Interviewer: This site on anthranilate 1,2-dioxygenase mixes greasy leucines and methionines with charged side chains and exposed backbone. A binder has to cover the hydrophobic parts without leaving buried polar groups short of partners.

The target sequence is: MISIENRNAVTDLLAAATLRLDEDELESWVECFEETAVYRILSRENVARGLPLPLFQCDNKNMLRDRVLSLRKANVTNPHRDCHVAGLPALEAEADGTISVTSSYALYQTDPDGVGRLFSVGRYRDRIRIAGSAAKFIERVVIVDMFSIPTMLSTPI

The starting design, a 91-residue minibinder, is: MRVYLEGDRIVAELDDEKVSVPLFPDPEDALAFLRRVKKYVEKKLEEKDKPYIRKARDYIDQLIDQVEEGNVDLQALLIMVLNIEYYLRFS

A model of the two together, with the target as the first chain:
Amino acid sequence: MISIENRNAVTDLLAAATLRLDEDELESWVECFEETAVYRILSRENVARGLPLPLFQCDNKNMLRDRVLSLRKANVTNPHRDCHVAGLPALEAEADGTISVTSSYALYQTDPDGVGRLFSVGRYRDRIRIAGSAAKFIERVVIVDMFSIPTMLSTPI
Amino acid sequence: MRVYLEGDRIVAELDDEKVSVPLFPDPEDALAFLRRVKKYVEKKLEEKDKPYIRKARDYIDQLIDQVEEGNVDLQALLIMVLNIEYYLRFS
């Protein structure tokens, strides 16, 4: 059974993660993760095939910092504004005291001309640890539907 | 290494050499392209043994194996090659 307090901490984390990406607060988005947390983007098709090869992976928070730094230094090509729309999360307590979370998302991007388009749809599969009142990801797996994947990924999903 | 789209082709600049492949290639063309990128990654690993370069080598080895087995959706090829570029950038 997940307490109301822990459920609130989880939903606050999920909201913070997507809002920080939407607001281009990438450095703060990284702080949603524990130091050893894994972030992966997988295609739904590759998951169905049982293949572990990710489209994008950071093995720890330092690699997430490196990815953010790379985006800040090299990203001159695709200005955009993001808007995440996430479904209600499904939470499950694990025997080790962590919480597994599944939620759907749709990510819209608007270009400088004001044209908004559906950029990505899929699922988040998260593992979250709560310490005191603070929730952090120990794993975030983004499972994307390849039918809608654009040619390039730049910012995190 | 520098990776980009030029028209409908994925281009990889490997120091003083360019290799390219159609954006949505058949497996044979994809393998030829990836093997050339792998050779470049192995050269960089021999020059400097760094964790990010080892990640790039391990990743492209897996990618080539999975393409040979018919287990990769090549619509994502550019994304996966850009992931290799990222690993090499932070080496």

How do they meet?

Designer: All the structures and binding outcomes here are computed, not measured. The binder mainly uses helices 2 and 3. On helix 2, K55 forms a salt bridge with target D59, while Y59, L63 and Q66 gather around target L53. On helix 3, L78, I79 and L82 cover target residues T151 to L153, and N83 hydrogen-bonds to target R67.

Interviewer: Binder Q62, on helix 2, only grazes target L53. Is Q62Y likely to make the binder stickier?

Designer: No, it is predicted to be far less sticky. The mutant has no reliable bound arrangement to inspect, so I can only guess that a bulky ring fits poorly at this edge.

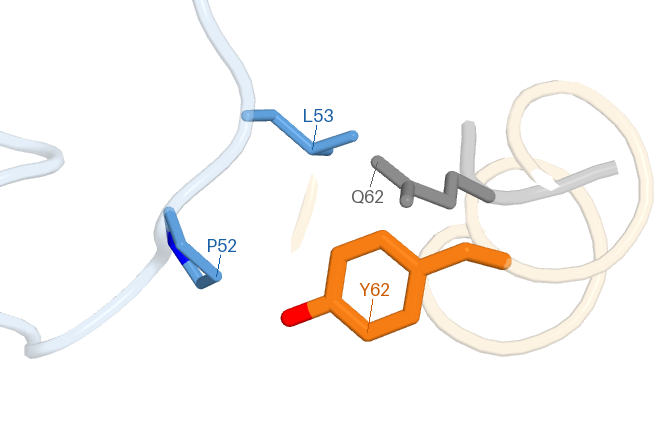
Q62Y beside target P52 and L53, with the old side chain gray, the new one orange and target residues blue. Throughout, dashed lines are the polar contacts of just the one model drawn; the text follows the consensus of the predictions, so the two can differ.

Interviewer: K55F+D73T replaces the lysine paired with target D59 and a loop aspartate with no steady partner. Does predicted binding go down?

Designer: No, it stays about level. Binder F55 lies against target Q57, D59 and M63, and binder T73 brushes target E45 and N46. The new packing may offset the lost salt bridge. The starting design remains the current lead.

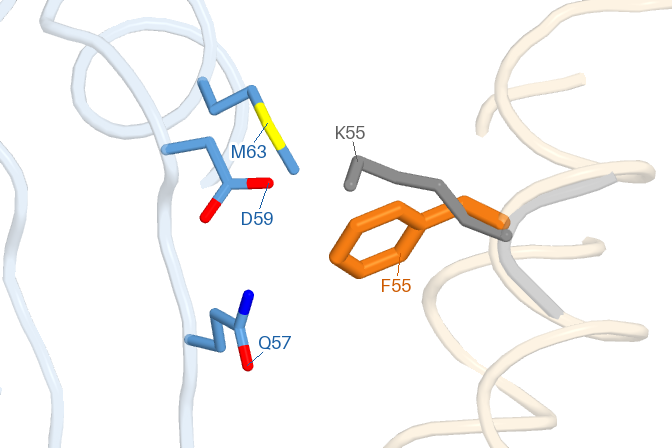
K55F with target Q57, D59 and M63.

Interviewer: On helix 2, binder Q66 rests against target L51 and L53. Tell me whether Q66K leaves predicted binding better or worse than in the current lead.

Designer: Far worse, and no trustworthy complex emerges. One possible reason is the cost of putting a full charge against leucines, which cannot make up for the water it loses.

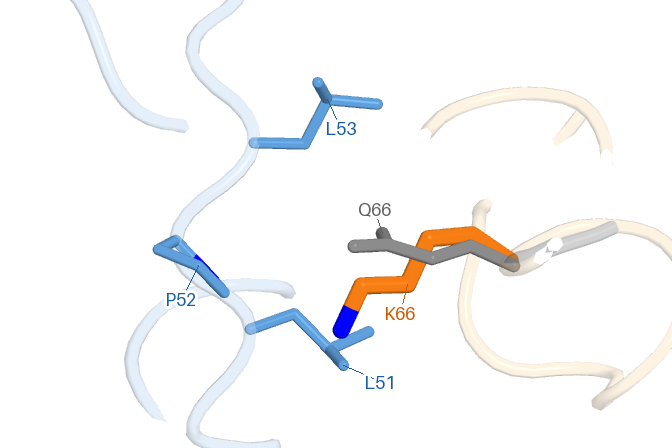
Q66K laid onto the earlier design's pose, near target L51, P52 and L53.

Interviewer: Binder loop residue N71 touches target L51, and F90 on helix 3 touches target D66. Is N71M+F90Y likely to be stickier?

Designer: No, likely about unchanged, and it is not kept. Binder M71 still meets target L51, while binder Y90 has no lasting contact. Binder L82 loses its packing on target M152, and binder Y86 its bond to the backbone of target M63. Either these contacts matter little here, or the edits offset each other.

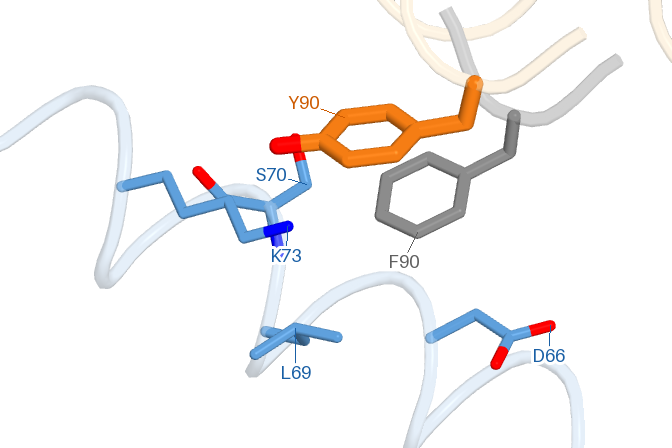
F90Y with target D66, L69, S70 and K73.

Interviewer: N83Y+F90T changes the helix 3 residues that hydrogen-bond to target R67 and lean on target D66. Is binding expected to drop?

Designer: Yes, it is expected to drop sharply, and the binder cannot be placed with confidence. Tyrosine may be too large for the asparagine's polar niche, but its effect cannot be separated from the threonine's.

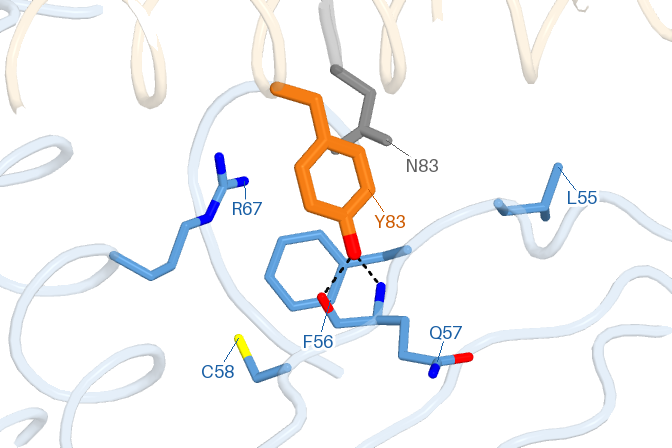
N83Y with target L55, F56, Q57, C58 and R67.

Interviewer: In the loop before helix 3, binder D73 has no steady partner and A76 just reaches target L55. Is D73K+A76F predicted to bind better or worse?

Designer: Better, and it becomes the current lead. Binder K73 forms a salt bridge with target E45, and binder F76 settles against target S43, L55 and F147. Binder L23 and F24 also pick up target I149, though some contacts go, including binder N83's bond to target R67. Charge pairing and added hydrophobic burial could both contribute.

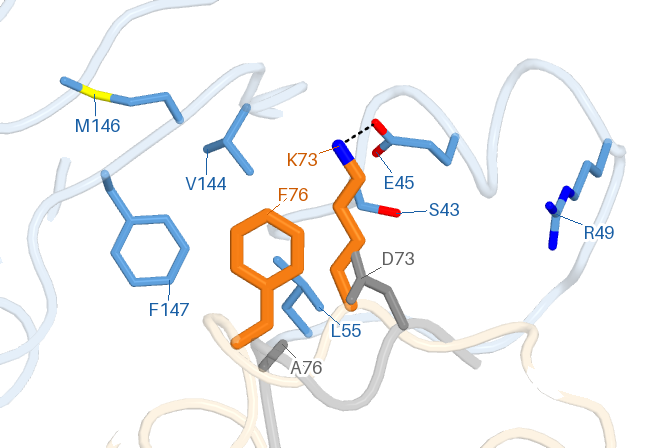
D73K+A76F with target S43, E45, L55, F147 and their neighbours.

Interviewer: Binder E17, on strand 3, has no stable target contact, while F90 now lies against target N62, M63 and D66. Is E17R+F90H likely to make the binder stickier?

Designer: Yes, likely far stickier, and both edits join the current lead. Binder H90 stays against target N62 and M63 and hydrogen-bonds to target D66, which a phenylalanine side chain cannot do. The binder shifts, so its L23 and F24 leave target I149 and its L5 makes a backbone-to-backbone hydrogen bond with target N75. These new bonds may explain the gain. Binder R17 has no steady contact either, but it could matter indirectly, perhaps through overall charge.

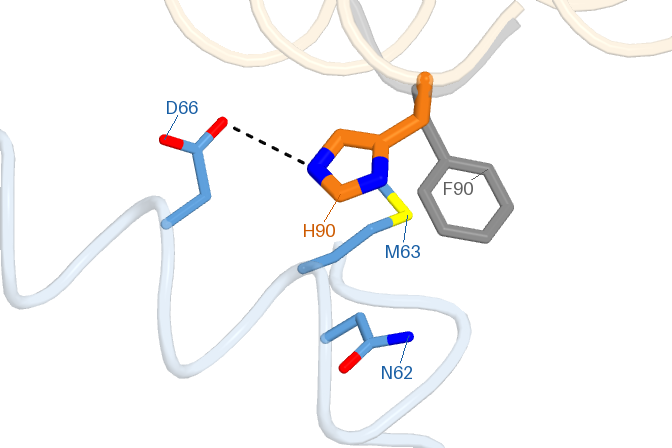
F90H near target N62, M63 and D66, with the old binder laid onto the new pose.

Interviewer: In the binder's loops, L23 now touches target M152, and Q75 hydrogen-bonds to the backbone of target I149 and T151. After L23M+Q75F, does predicted binding fall?

Designer: Yes, it falls a long way. Binder M23 has no steady contact, and binder F75 rests on target I149 without the glutamine's hydrogen bonds. Binder L5 also lets go of target N75. The added aromatic packing seems a poor exchange for those links.

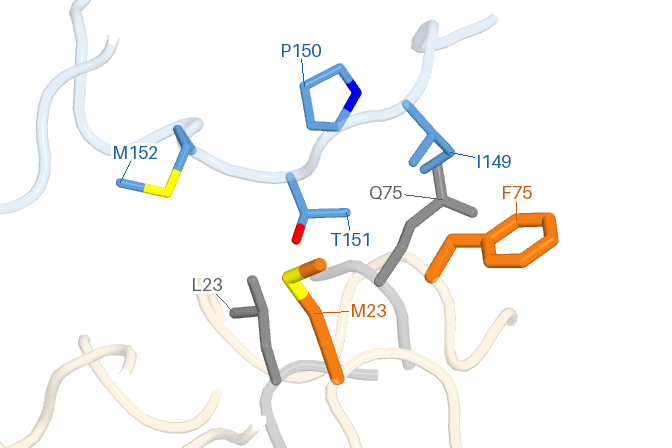
L23M+Q75F with target I149, P150, T151 and M152.

Interviewer: On strand 1, binder L5 bonds to target N75 and touches target V76 and M152. Binder F76 sits among target L55, M146, I149 and L153. Tell me whether L5I+F76T is expected to bind better or worse.

Designer: The prediction is worse. Binder I5 touches target A74 and M152 but no longer N75, and binder T76 reaches only target L55 and L153. Threonine probably underfills the hydrophobic patch, and isoleucine's branching near the backbone may also disturb the strand's fit.

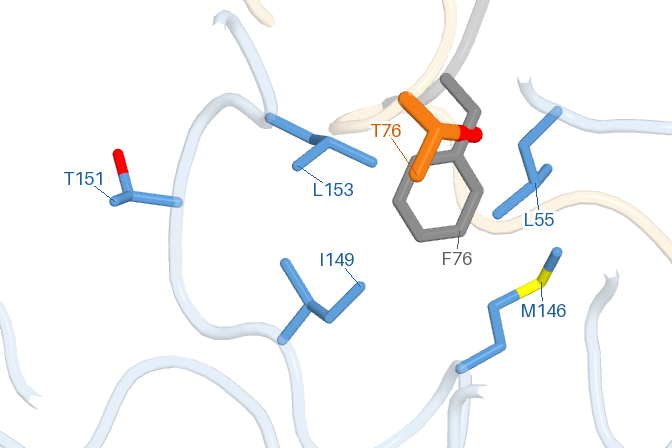
F76T with target L55, M146, I149, T151 and L153.

Interviewer: L5A+H90A trims that same leucine at target N75, along with the helix 3 histidine bonded to target D66. Is this mutant likely to be stickier?

Designer: No, likely much less sticky. Binder A5 loses steady contact, and binder A90 only skims target D66. Alanine can still make backbone hydrogen bonds, so their loss suggests that the leucine side chain, the histidine or both help hold the strand in position.

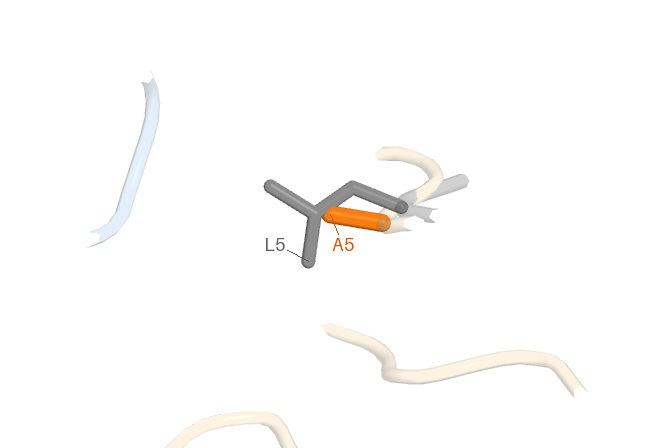
L5A with the old binder laid onto the new pose and no target residue close enough to draw.

Interviewer: Binder loop residue K73 now lies against target M146 and F147, and I79 on helix 3 against target F56, L153 and S154. Does modelled binding go down with K73L+I79N?

Designer: Yes, it goes down. Binder L73 meets target L55, while binder N79 still touches target F56 and forms hydrogen bonds with target R67 and the backbone of L153. The binder shifts, and its L5 loses target N75. The new bonds may not repay the cost of putting an amide in a largely greasy spot, though losing the lysine could also count.

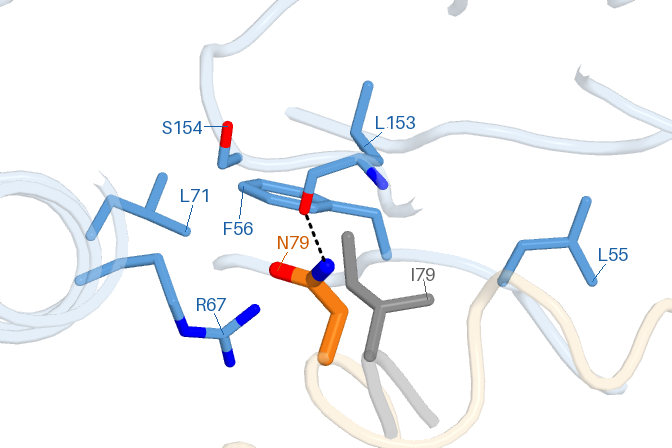
I79N with target F56, R67, L153, S154 and their neighbours.

Interviewer: Q75M removes the loop glutamine's hydrogen bonds to the backbone of target I149 and T151. Is predicted binding better or worse?

Designer: Better, and this mutant becomes the current lead. Binder M75 lies along target P150 and T151, although binder R89 loses its bond to target S70. As the only edit, Q75M earns the credit. A flexible nonpolar chain may follow this target loop more easily than the rigid phenylalanine tried earlier, though that came with another edit.

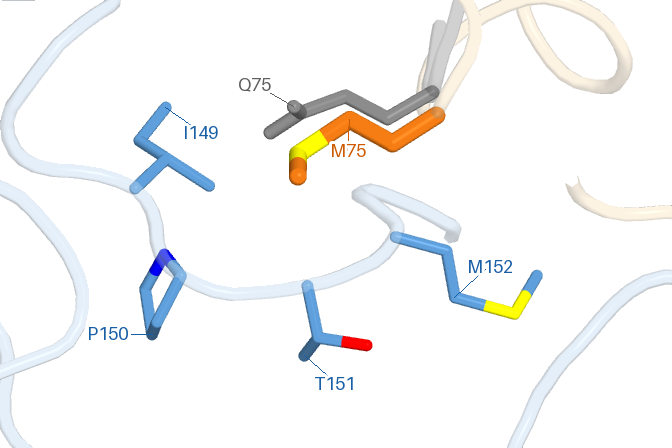
Q75M with target I149, P150, T151 and M152.

Interviewer: Binder loop residue F24 touches target M152, and M80 on helix 3 covers target L53 and L55. Is F24M+M80I likely to make the binder stickier?

Designer: No, likely far less sticky. Binder M24 reaches target T151 and M152, but binder I80 hardly meets target L55. The binder moves and loses its hydrogen bonds to target N75. Isoleucine may lack methionine's reach, although the missing ring could share the blame.

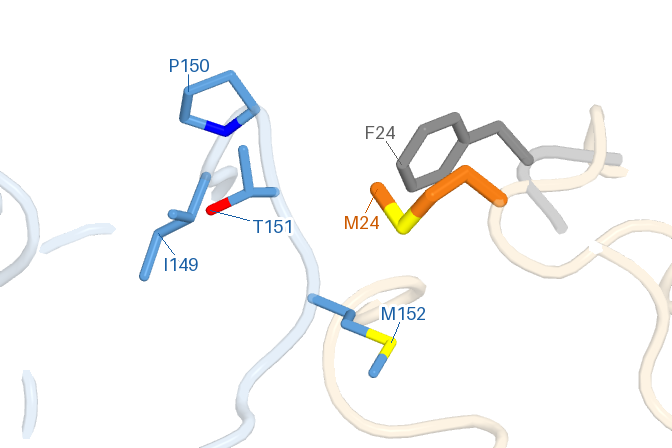
F24M with target I149, P150, T151 and M152.

Interviewer: Binder loop residue N71 now rests on target R49, and Y87 on helix 3 rests on target Q57 and M63. Is binding expected to weaken with N71T+Y87L?

Designer: Yes, it is expected to weaken greatly. Binder T71 keeps target R49, but binder L87 has no steady partner, and the binder shifts off target N75. The contacts point toward the lost tyrosine without isolating it.

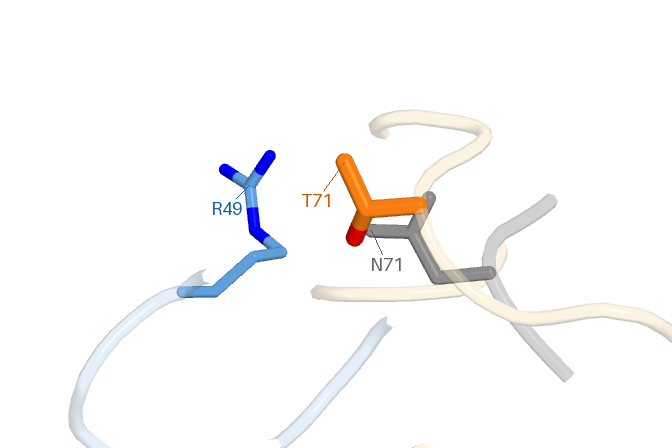
N71T beside target R49.

Interviewer: Y87K changes only that tyrosine over target Q57 and M63. Tell me whether predicted binding is better or worse than in the current lead.

Designer: Far worse, with no dependable placement on the target. Together with the leucine mutant, this suggests that the position needs a broad aromatic face.

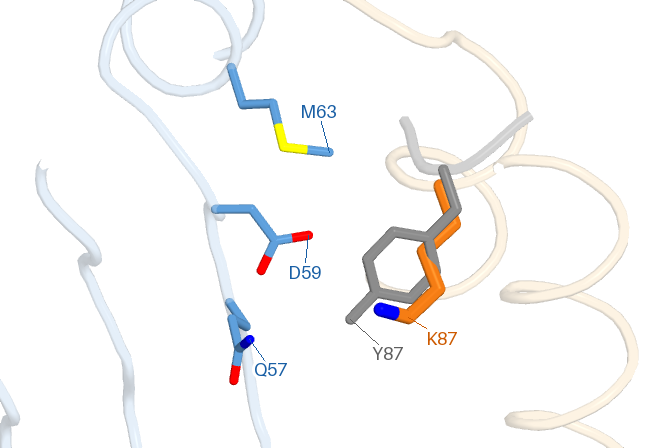
Y87K with target Q57, D59 and M63.

Interviewer: On helix 2, binder Y52 hydrogen-bonds to target D59, while binder I79 sits against target F56, L153 and S154. Is Y52N+I79M likely to be stickier?

Designer: No, likely much less sticky. Binder M79 keeps those partners and adds target L71, but binder N52 makes no lasting contact, and binder L5 parts from target N75. Asparagine may be too short to stand in for tyrosine, or the longer methionine may unsettle the fit.

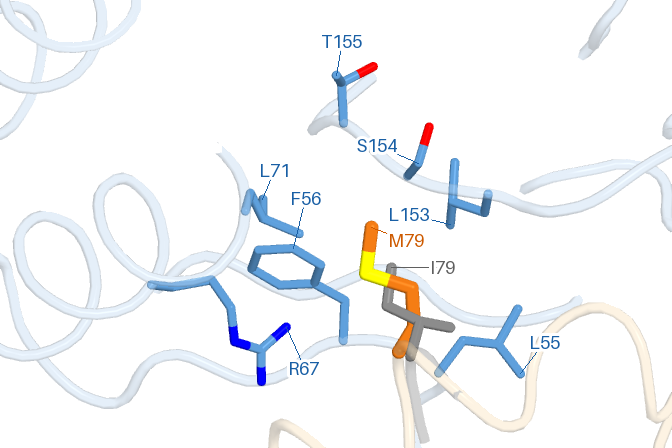
I79M with target F56, L71, L153, S154 and their neighbours.

Interviewer: L5F+Y52H changes the strand residue bonded to target N75 and the helix residue bonded to target D59. Does predicted binding go down?

Designer: Yes, steeply. Neither new residue holds a steady contact. The binder shifts, and its K73 trades target M146 for E45. Phenylalanine may be too bulky for the strand's position and histidine too short for the tyrosine's, but either could dominate.

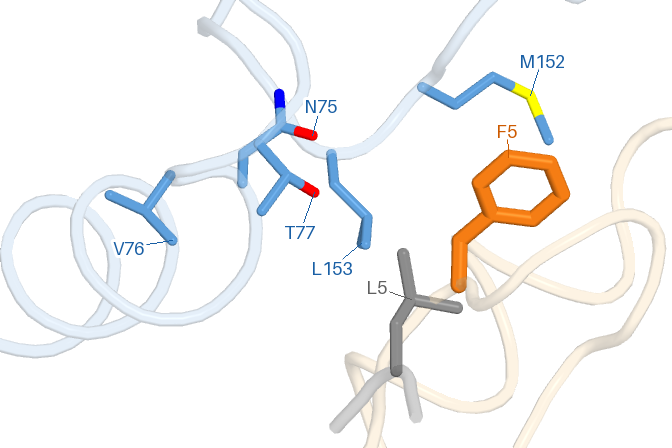
L5F with target N75, V76, T77, M152 and L153.

Interviewer: Which design comes out best overall?

Designer: The one carrying E17R+D73K+Q75M+A76F+F90H. It is predicted to bind far better than the starting design, and its interface is modelled with confidence.

Its sequence is: MRVYLEGDRIVAELDDRKVSVPLFPDPEDALAFLRRVKKYVEKKLEEKDKPYIRKARDYIDQLIDQVEEGNVKLMFLLIMVLNIEYYLRHS

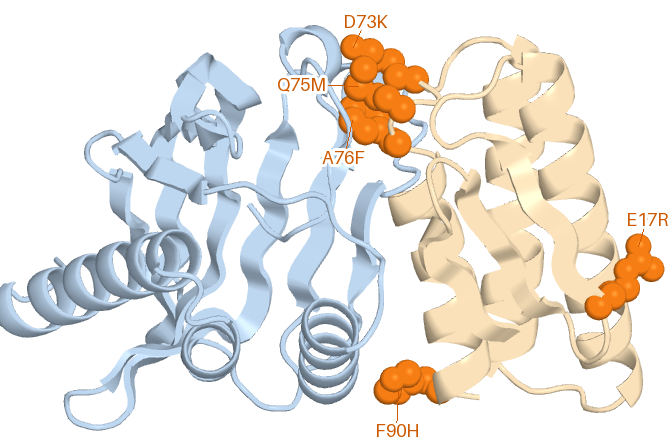
The whole final complex, with the target pale blue, the binder pale orange and side chains that differ from the start as orange spheres.

Interviewer: What does this target want from a binder?

Designer: The predictions favor a hydrophobic centre with closely matched shapes. That means aromatic binder F76 among target L55, M146, I149 and L153, flexible binder M75 along target P150 and T151, and branched binder I79 against target F56. Binder Y59, L63, Q66 and M80 cover target L53 with uncharged side chains, and binder Y87 lays its ring over target Q57 and M63.

Around that centre, they favor polar partners: binder Y52 and K55 for target D59, binder R89 and H90 for target D66, and compact binder N83 for target R67. Binder K73 ends up bonding to the backbone of target M146 and I149. Binder L5's backbone pairing with target N75 appears to mark the preferred fit: once it is established, every poorer mutant that can be placed loses it.

The predictions argue against a bulky ring at binder position 62 and lysine at 66 or 87. Less firmly, because those edits come in pairs, they discourage replacing binder L5, Y52, I79, M80 or N83, or shrinking F76 or H90. They favor an added contact chiefly when the main anchors stay in place.